Interviewer: The target is a DUF2187 domain-containing protein from Bacillus taeanensis: MSFFKKGIEGESLVEVNPRDIIETKDGLIGEVISVLNNTVVANISLTPNIEKLGIEHMNQVFHHKEFKVIKKSS

The starting binder is an antibody Fv: VH: EVQLQQSGAELVKPGASVKLSCTASGFDITFYYIHWVKQRPEKGLEWIGRIYPLTGTTKYDPKFQDKATITADTSSNTAYLQLSSLTSEDTAVYYCAGGLLLALHYWGQGTTLTVSS VL: DIQMTQSPASLSASVGETVTITCRASGNIYGYLAWYQQKQGKSPQLLVYNTKNLADGVPSRFSGSGSGTQYSLKINSLQPEDFGSYYCQHVSYLPWTFGGGTKLEIK

Predicted complex (target, then binder):
Amino acid sequence: MSFFKKGIEGESLVEVNPRDIIETKDGLIGEVISVLNNTVVANISLTPNIEKLGIEHMNQVFHHKEFKVIKKSS
Amino acid sequence: EVQLQQSGAELVKPGASVKLSCTASGFDITFYYIHWVKQRPEKGLEWIGRIYPLTGTTKYDPKFQDKATITADTSSNTAYLQLSSLTSEDTAVYYCAGGLLLALHYWGQGTTLTVSS
Amino acid sequence: DIQMTQSPASLSASVGETVTITCRASGNIYGYLAWYQQKQGKSPQLLVYNTKNLADGVPSRFSGSGSGTQYSLKINSLQPEDFGSYYCQHVSYLPWTFGGGTKLEIK
């Protein structure tokens, strides 16, 4: 289990774990696959109508500033 | 603070090529898509294409596929737009923008390109 | 390709009025629509993503709505700083396209 610490400029961080559900600041919905230093890998196939976006890969890398946790896995 | 700083205005002759730059500060471009957008007063905004610098993957509007080449140099945190075989139709302001897949969150200040004999 | 038809092309309104700008897509875009504001001489800025979600720092007097092919941006209680141009953009299947823009002038 890992988490992000509060950012340098007063940003609030939320603990992030594998299988958490995140929402990016542009509205993608992802399930966290792995947690890295300042990023996560998340599968965005939960995004409504994702097939209409024409993207190649459902696993994407997101910086911690670009998402919030909307559902904890536990 | 997140910033996209674009290169300065260009005045070029028809038939030439030009390479515009977009340097990010306050974030690492490998975590975003970098897009390029053309603006002419009579035509509004046109999406040219994007690059995902982490993988180098590009996508283009077919209208620009033979005109534009988008590249990135992750070591300098910079994206580029190269425009070839310039004509007067290429006279415009060009923006770089950073975002994910569903919106353009961060915008550079724009670069004015003038193609004139 | 999806074409975006934005209306009106220009609009004059007084401070305090409520205005609505519309975009029509030539095919279903599944709510994948963003709105941008561009003030004279400046770069565009994101106002709304995913049809109705306000970007960080955008005042609550802005609201987006719509589904399918019909989308709207509403500005309640218009303020002097809202003067400028507004663009919708679909972000569904590539290529992304913008509406033609709406120039909002304050009377």

Where do they meet?

Designer: I number each chain sequentially and mark binder residues HC for heavy and LC for light. CDR-H3 lies over target T24, D26, L28 and F62, with its backbone hydrogen-bonded to D26. HC Y32 and HC Y106 bond to target E66, while LC tyrosines cover the target stretch from P48 to L53. These structures and all the binding effects are predictions, not measurements, and may be mistaken.

Interviewer: What does HC H105R do, in CDR-H3?

Designer: Predicted binding is improved, and this becomes the running best. Histidine rests against target K25 and D26 and hydrogen-bonds to the K25 backbone. Arginine gives up that bond and the D26 contact but forms a salt bridge with target E66. That pairing seems to outweigh having a positive charge beside K25.

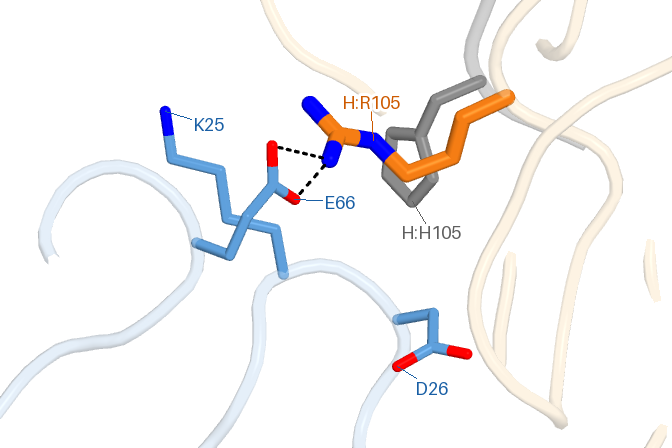
HC H105R is shown with the old side chain gray, the new one orange, and target K25, D26 and E66 blue. These views use one predicted model apiece and draw its polar contacts as dashes; only those that persist from model to model count as bonds in the text.

Interviewer: What about HC L100R + LC Y32F?

Designer: The modelled interaction gets much weaker, and the binder cannot be reliably placed. In the running best, HC L100 contacts target T24, D26 and F62, while LC Y32 bonds to the target P48 backbone and touches L53. One edit puts charge into a packed site and the other removes a hydroxyl, but this design cannot separate their effects.

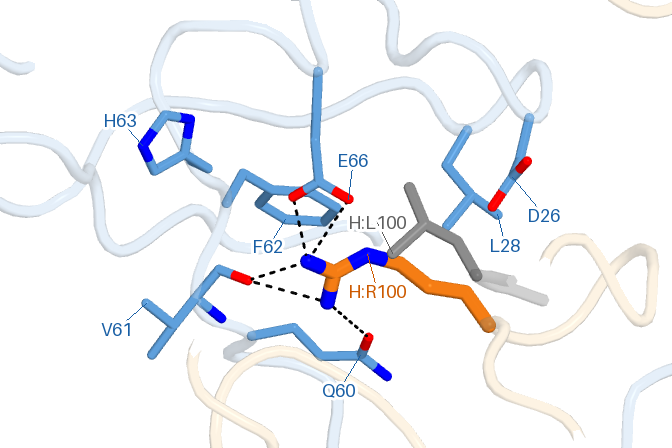
HC L100R appears with target residues including D26, L28, F62 and E66.

Interviewer: And LC Y32S, in CDR-L1?

Designer: It is predicted to impair binding severely, leaving no dependable structure. Serine keeps a hydroxyl, but is probably too short to reach the target P48 backbone or cover L53 as tyrosine does.

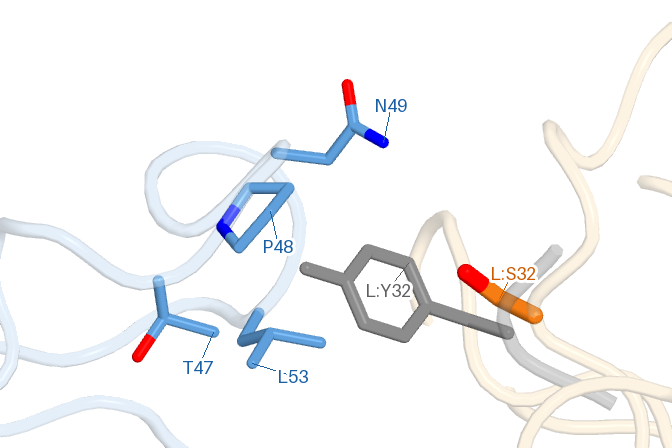
LC Y32S is drawn with target T47, P48, N49 and L53.

Interviewer: How does HC Y32D fare, in CDR-H1?

Designer: Predicted binding is greatly reduced. Tyrosine lies against target E66 and hydrogen-bonds to it, whereas aspartate finds no lasting partner. Its neighbour HC F31 also loses target T39, V61 and H63, though contacts appear elsewhere with target E56, H57 and Q60. A short, negative side chain is presumably a poor match for a glutamate.

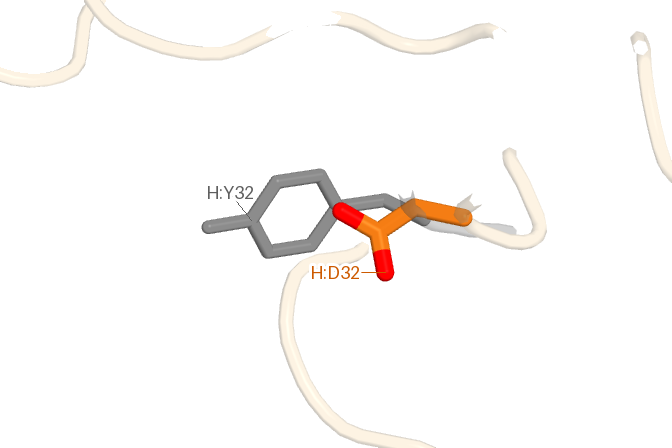
HC Y32D is shown with the old binder laid onto the new pose, and no target residue near enough to draw.

Interviewer: What happens when HC R105E reverses the charge?

Designer: The modelled interaction gets weaker, so arginine stays. The salt bridge to target E66 gives way to two negative charges close together, and HC K59 loses touch with target E56. This suggests that complementing E66 matters more here than complementing target K25.

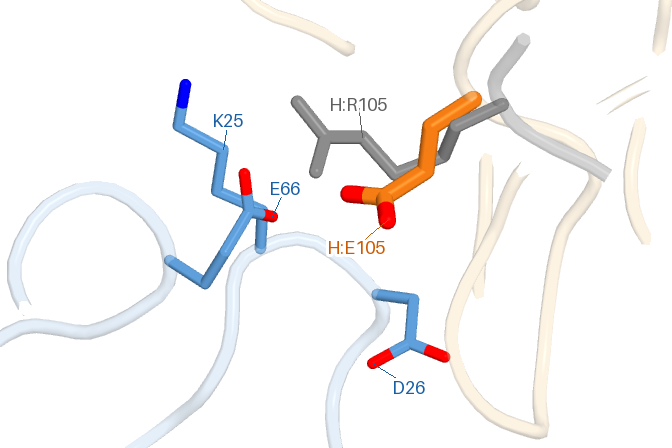
HC R105E is pictured with target K25, D26 and E66.

Interviewer: And HC L54F + LC L94D, in CDR-H2 and CDR-L3?

Designer: Together they are predicted to impair binding greatly. HC L54 only grazes target V61, as LC L94 does target L53 and G54, yet the edited binder has no trustworthy placement. Added bulk or charge could be responsible; such light contacts don't explain the size of the loss.

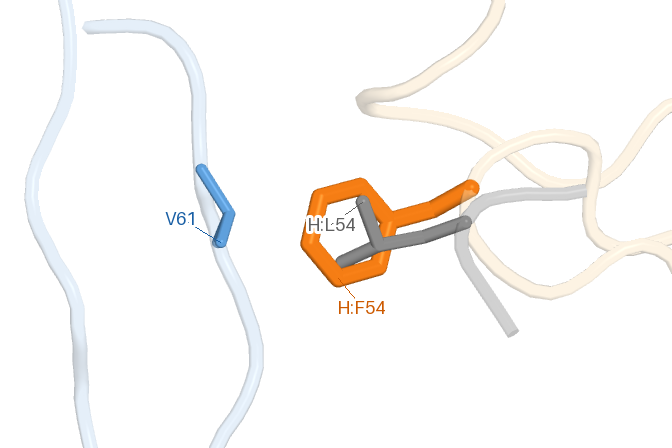
HC L54F is shown with target V61.

Interviewer: What does LC Y32I give?

Designer: A much weaker modelled interaction. Isoleucine touches target N49 in place of the P48 bond and L53 packing. LC Y93 also loses its backbone bond to target K52, and HC K59 its contact with target E56, although HC R50 gains a bond to the target L53 backbone. Hydrophobicity alone appears insufficient here.

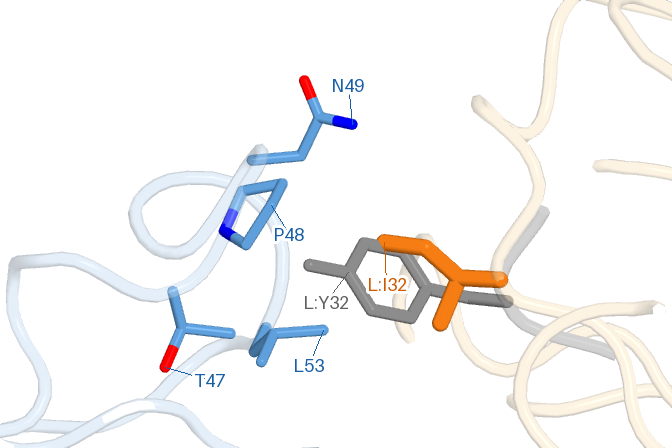
LC Y32I appears alongside target T47, P48, N49 and L53.

Interviewer: How about HC L100F, in CDR-H3?

Designer: Predicted binding is essentially unchanged, so leucine stays. Phenylalanine keeps target T24, D26 and F62 and adds L28 and E66, while other HC loops gain contacts with target H57, Q60 and V61. The site seems to accept a larger hydrophobic group, but extra contacts need not bring a benefit.

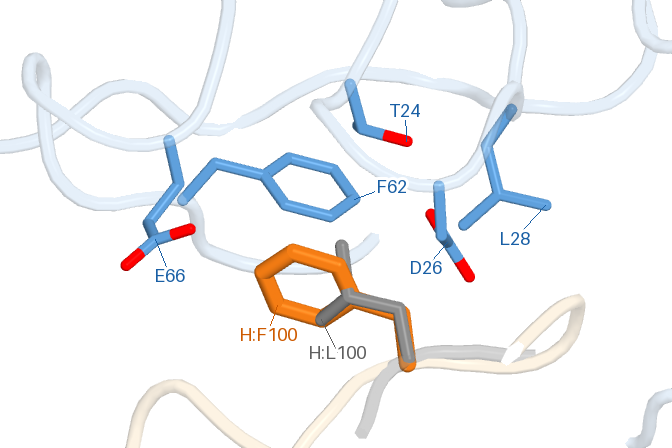
HC L100F is drawn with target T24, D26, L28, F62 and E66.

Interviewer: And HC L100R by itself?

Designer: Predicted binding is sharply reduced, and the bound arrangement is uncertain. This edit is therefore damaging even without LC Y32F. Despite the acidic target D26 nearby, I infer that the patch around target F62 suits leucine or phenylalanine much better than a charged group that prefers water.

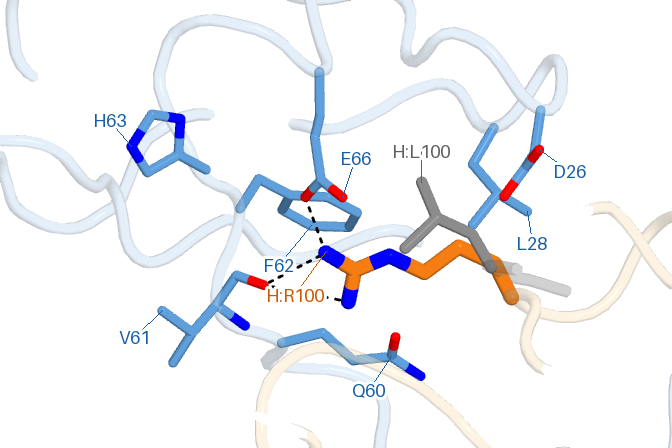
HC L100R is shown with target residues including D26, L28, F62 and E66.

Interviewer: What does the framework edit LC Y49K do?

Designer: The modelled interaction gets far weaker. Tyrosine spans target K25, D26 and G27. Lysine keeps the K25 and D26 contacts and adds a bond to the K25 backbone, but loses G27. Losing the flat ring and placing a positive charge near K25 may cost more than that bond returns.

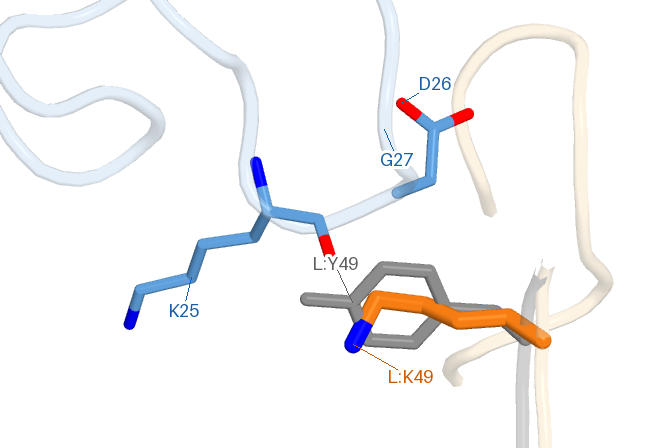
LC Y49K appears with target K25, D26 and G27.

Interviewer: And HC K59N, in CDR-H2?

Designer: It is predicted to impair binding. Lysine touches target E56, while asparagine makes no persistent contact, and HC Y33 loses its bond to target Q60. Length and positive charge probably help beside that glutamate. The running best still carries only HC H105R.

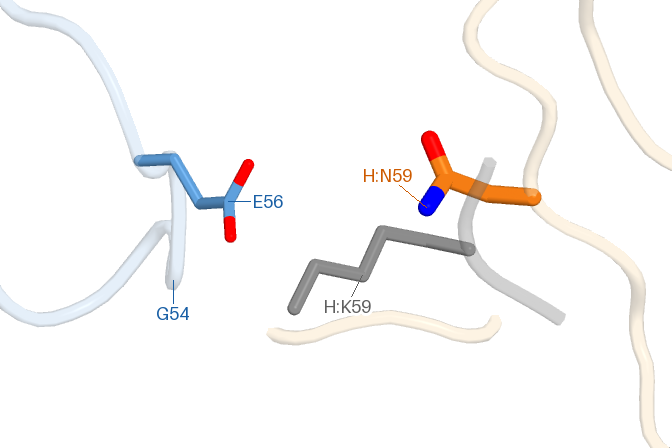
HC K59N is pictured with target G54 and E56.

Interviewer: What comes of HC L101G + LC S92T, in the CDR3 loops?

Designer: The modelled interaction gets stronger, and both edits join the running best. Glycine keeps the backbone bond to target D26 but gives up leucine's packing against L28 and I55. LC T92, like the serine, only brushes target K52 and L53.

Elsewhere, HC Y33 switches its hydrogen bond from target Q60 to E56, and HC Y52 and HC T55 engage target H57. HC F31 loses target H63, and LC Y93 its backbone bond to target K52. The binder may be settling into a better fit, but neither edit can take the credit alone.

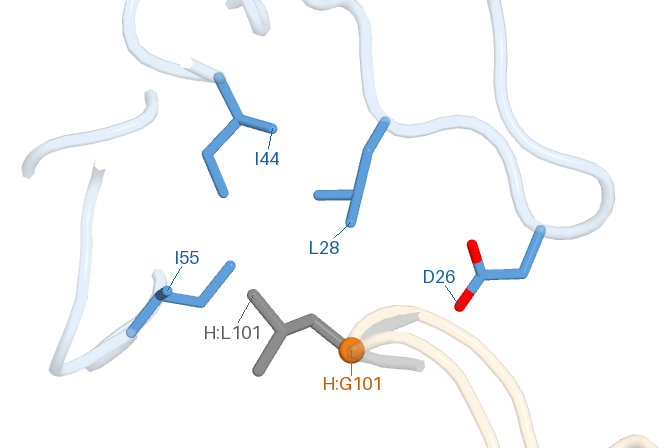
HC L101G is drawn with target D26, L28, I44 and I55.

Interviewer: What about HC Y52G, in CDR-H2?

Designer: Predicted binding is improved, so this is carried forward too. Tyrosine leans on target H57, whereas glycine has no stable contact. HC L54 now meets H57 instead, and HC Y33 packs against target E56, while HC F31 loses target T39 and HC K59 loses E56. Removing the ring may give its neighbours room to fit this target loop.

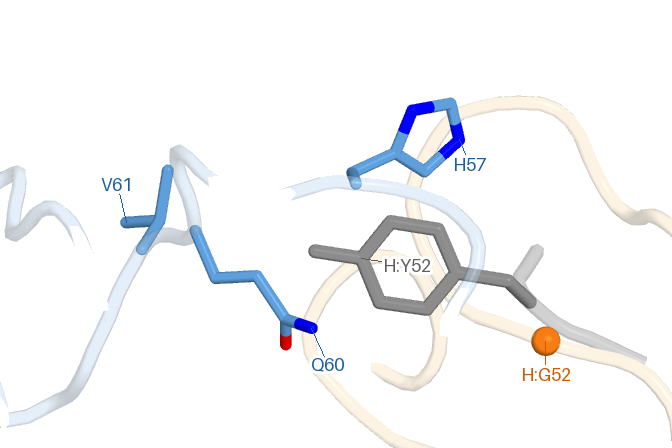
HC Y52G is shown with target H57, Q60 and V61.

Interviewer: How does HC A103L turn out, in CDR-H3?

Designer: It is predicted to impair binding heavily, so alanine stays. Alanine bonds to target D26 through its backbone. Leucine could crowd that close approach, though there is no reliable structure to confirm it.

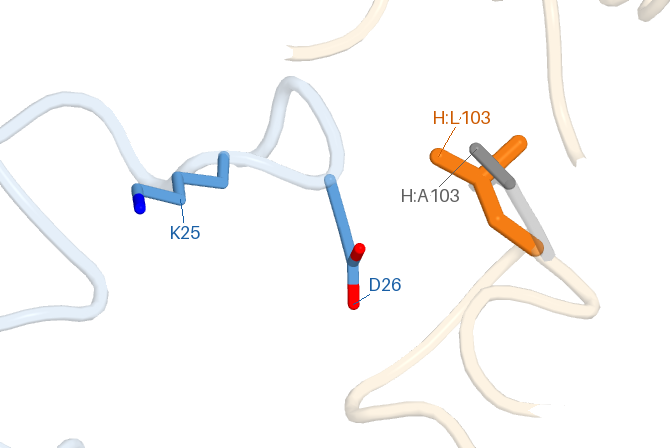
HC A103L appears with target K25 and D26.

Interviewer: And LC Y32F on its own?

Designer: Predicted binding is greatly reduced. Phenylalanine retains target L53 and touches N49, but loses both the hydrogen bond and the packing with P48. Since serine and isoleucine also fare badly, the position seems to need ring and hydroxyl together.

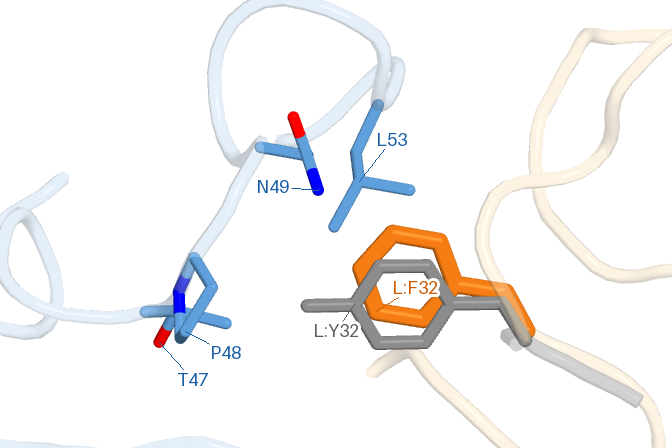
LC Y32F is pictured with target T47, P48, N49 and L53.

Interviewer: Which design is best overall?

Designer: HC H105R + HC L101G + HC Y52G + LC S92T. Its predicted binding is much improved over the start, and its interface is modelled with confidence. The sequence is: VH: EVQLQQSGAELVKPGASVKLSCTASGFDITFYYIHWVKQRPEKGLEWIGRIGPLTGTTKYDPKFQDKATITADTSSNTAYLQLSSLTSEDTAVYYCAGGLGLALRYWGQGTTLTVSS VL: DIQMTQSPASLSASVGETVTITCRASGNIYGYLAWYQQKQGKSPQLLVYNTKNLADGVPSRFSGSGSGTQYSLKINSLQPEDFGSYYCQHVTYLPWTFGGGTKLEIK

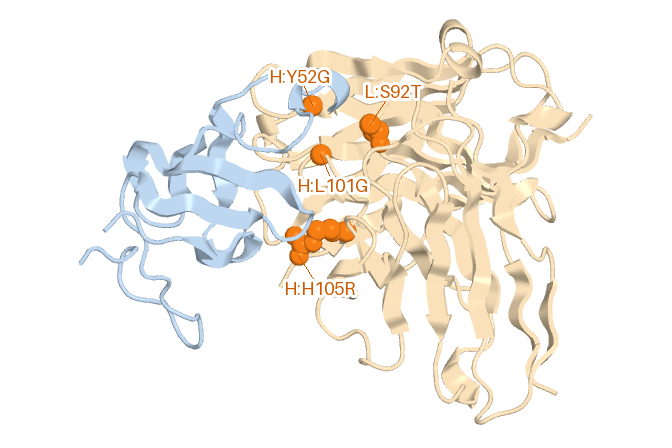
The whole final complex shows the target pale blue, the binder pale orange, and side chains that differ from the start as orange spheres.

Interviewer: What does this target want from a binder?

Designer: The predictions favor a CDR-H3 whose backbone, from HC 100 to 103, hydrogen-bonds to target D26, with leucine or phenylalanine at HC 100 and a small alanine at HC 103. Around target E66, they favor arginine at HC 105 and tyrosine at HC 32; HC Y106 also bonds there but is untested. Tyrosine is preferred at LC 32, against target P48 and L53, and at LC 49, across target K25 to G27. Less bulk suits HC 52, near target H57, while glycine at HC 101 is supported only together with LC T92.

They disfavor arginine at HC 100, acidic residues facing target E66, leucine's bulk at HC 103, and replacements that keep only part of what those tyrosines provide.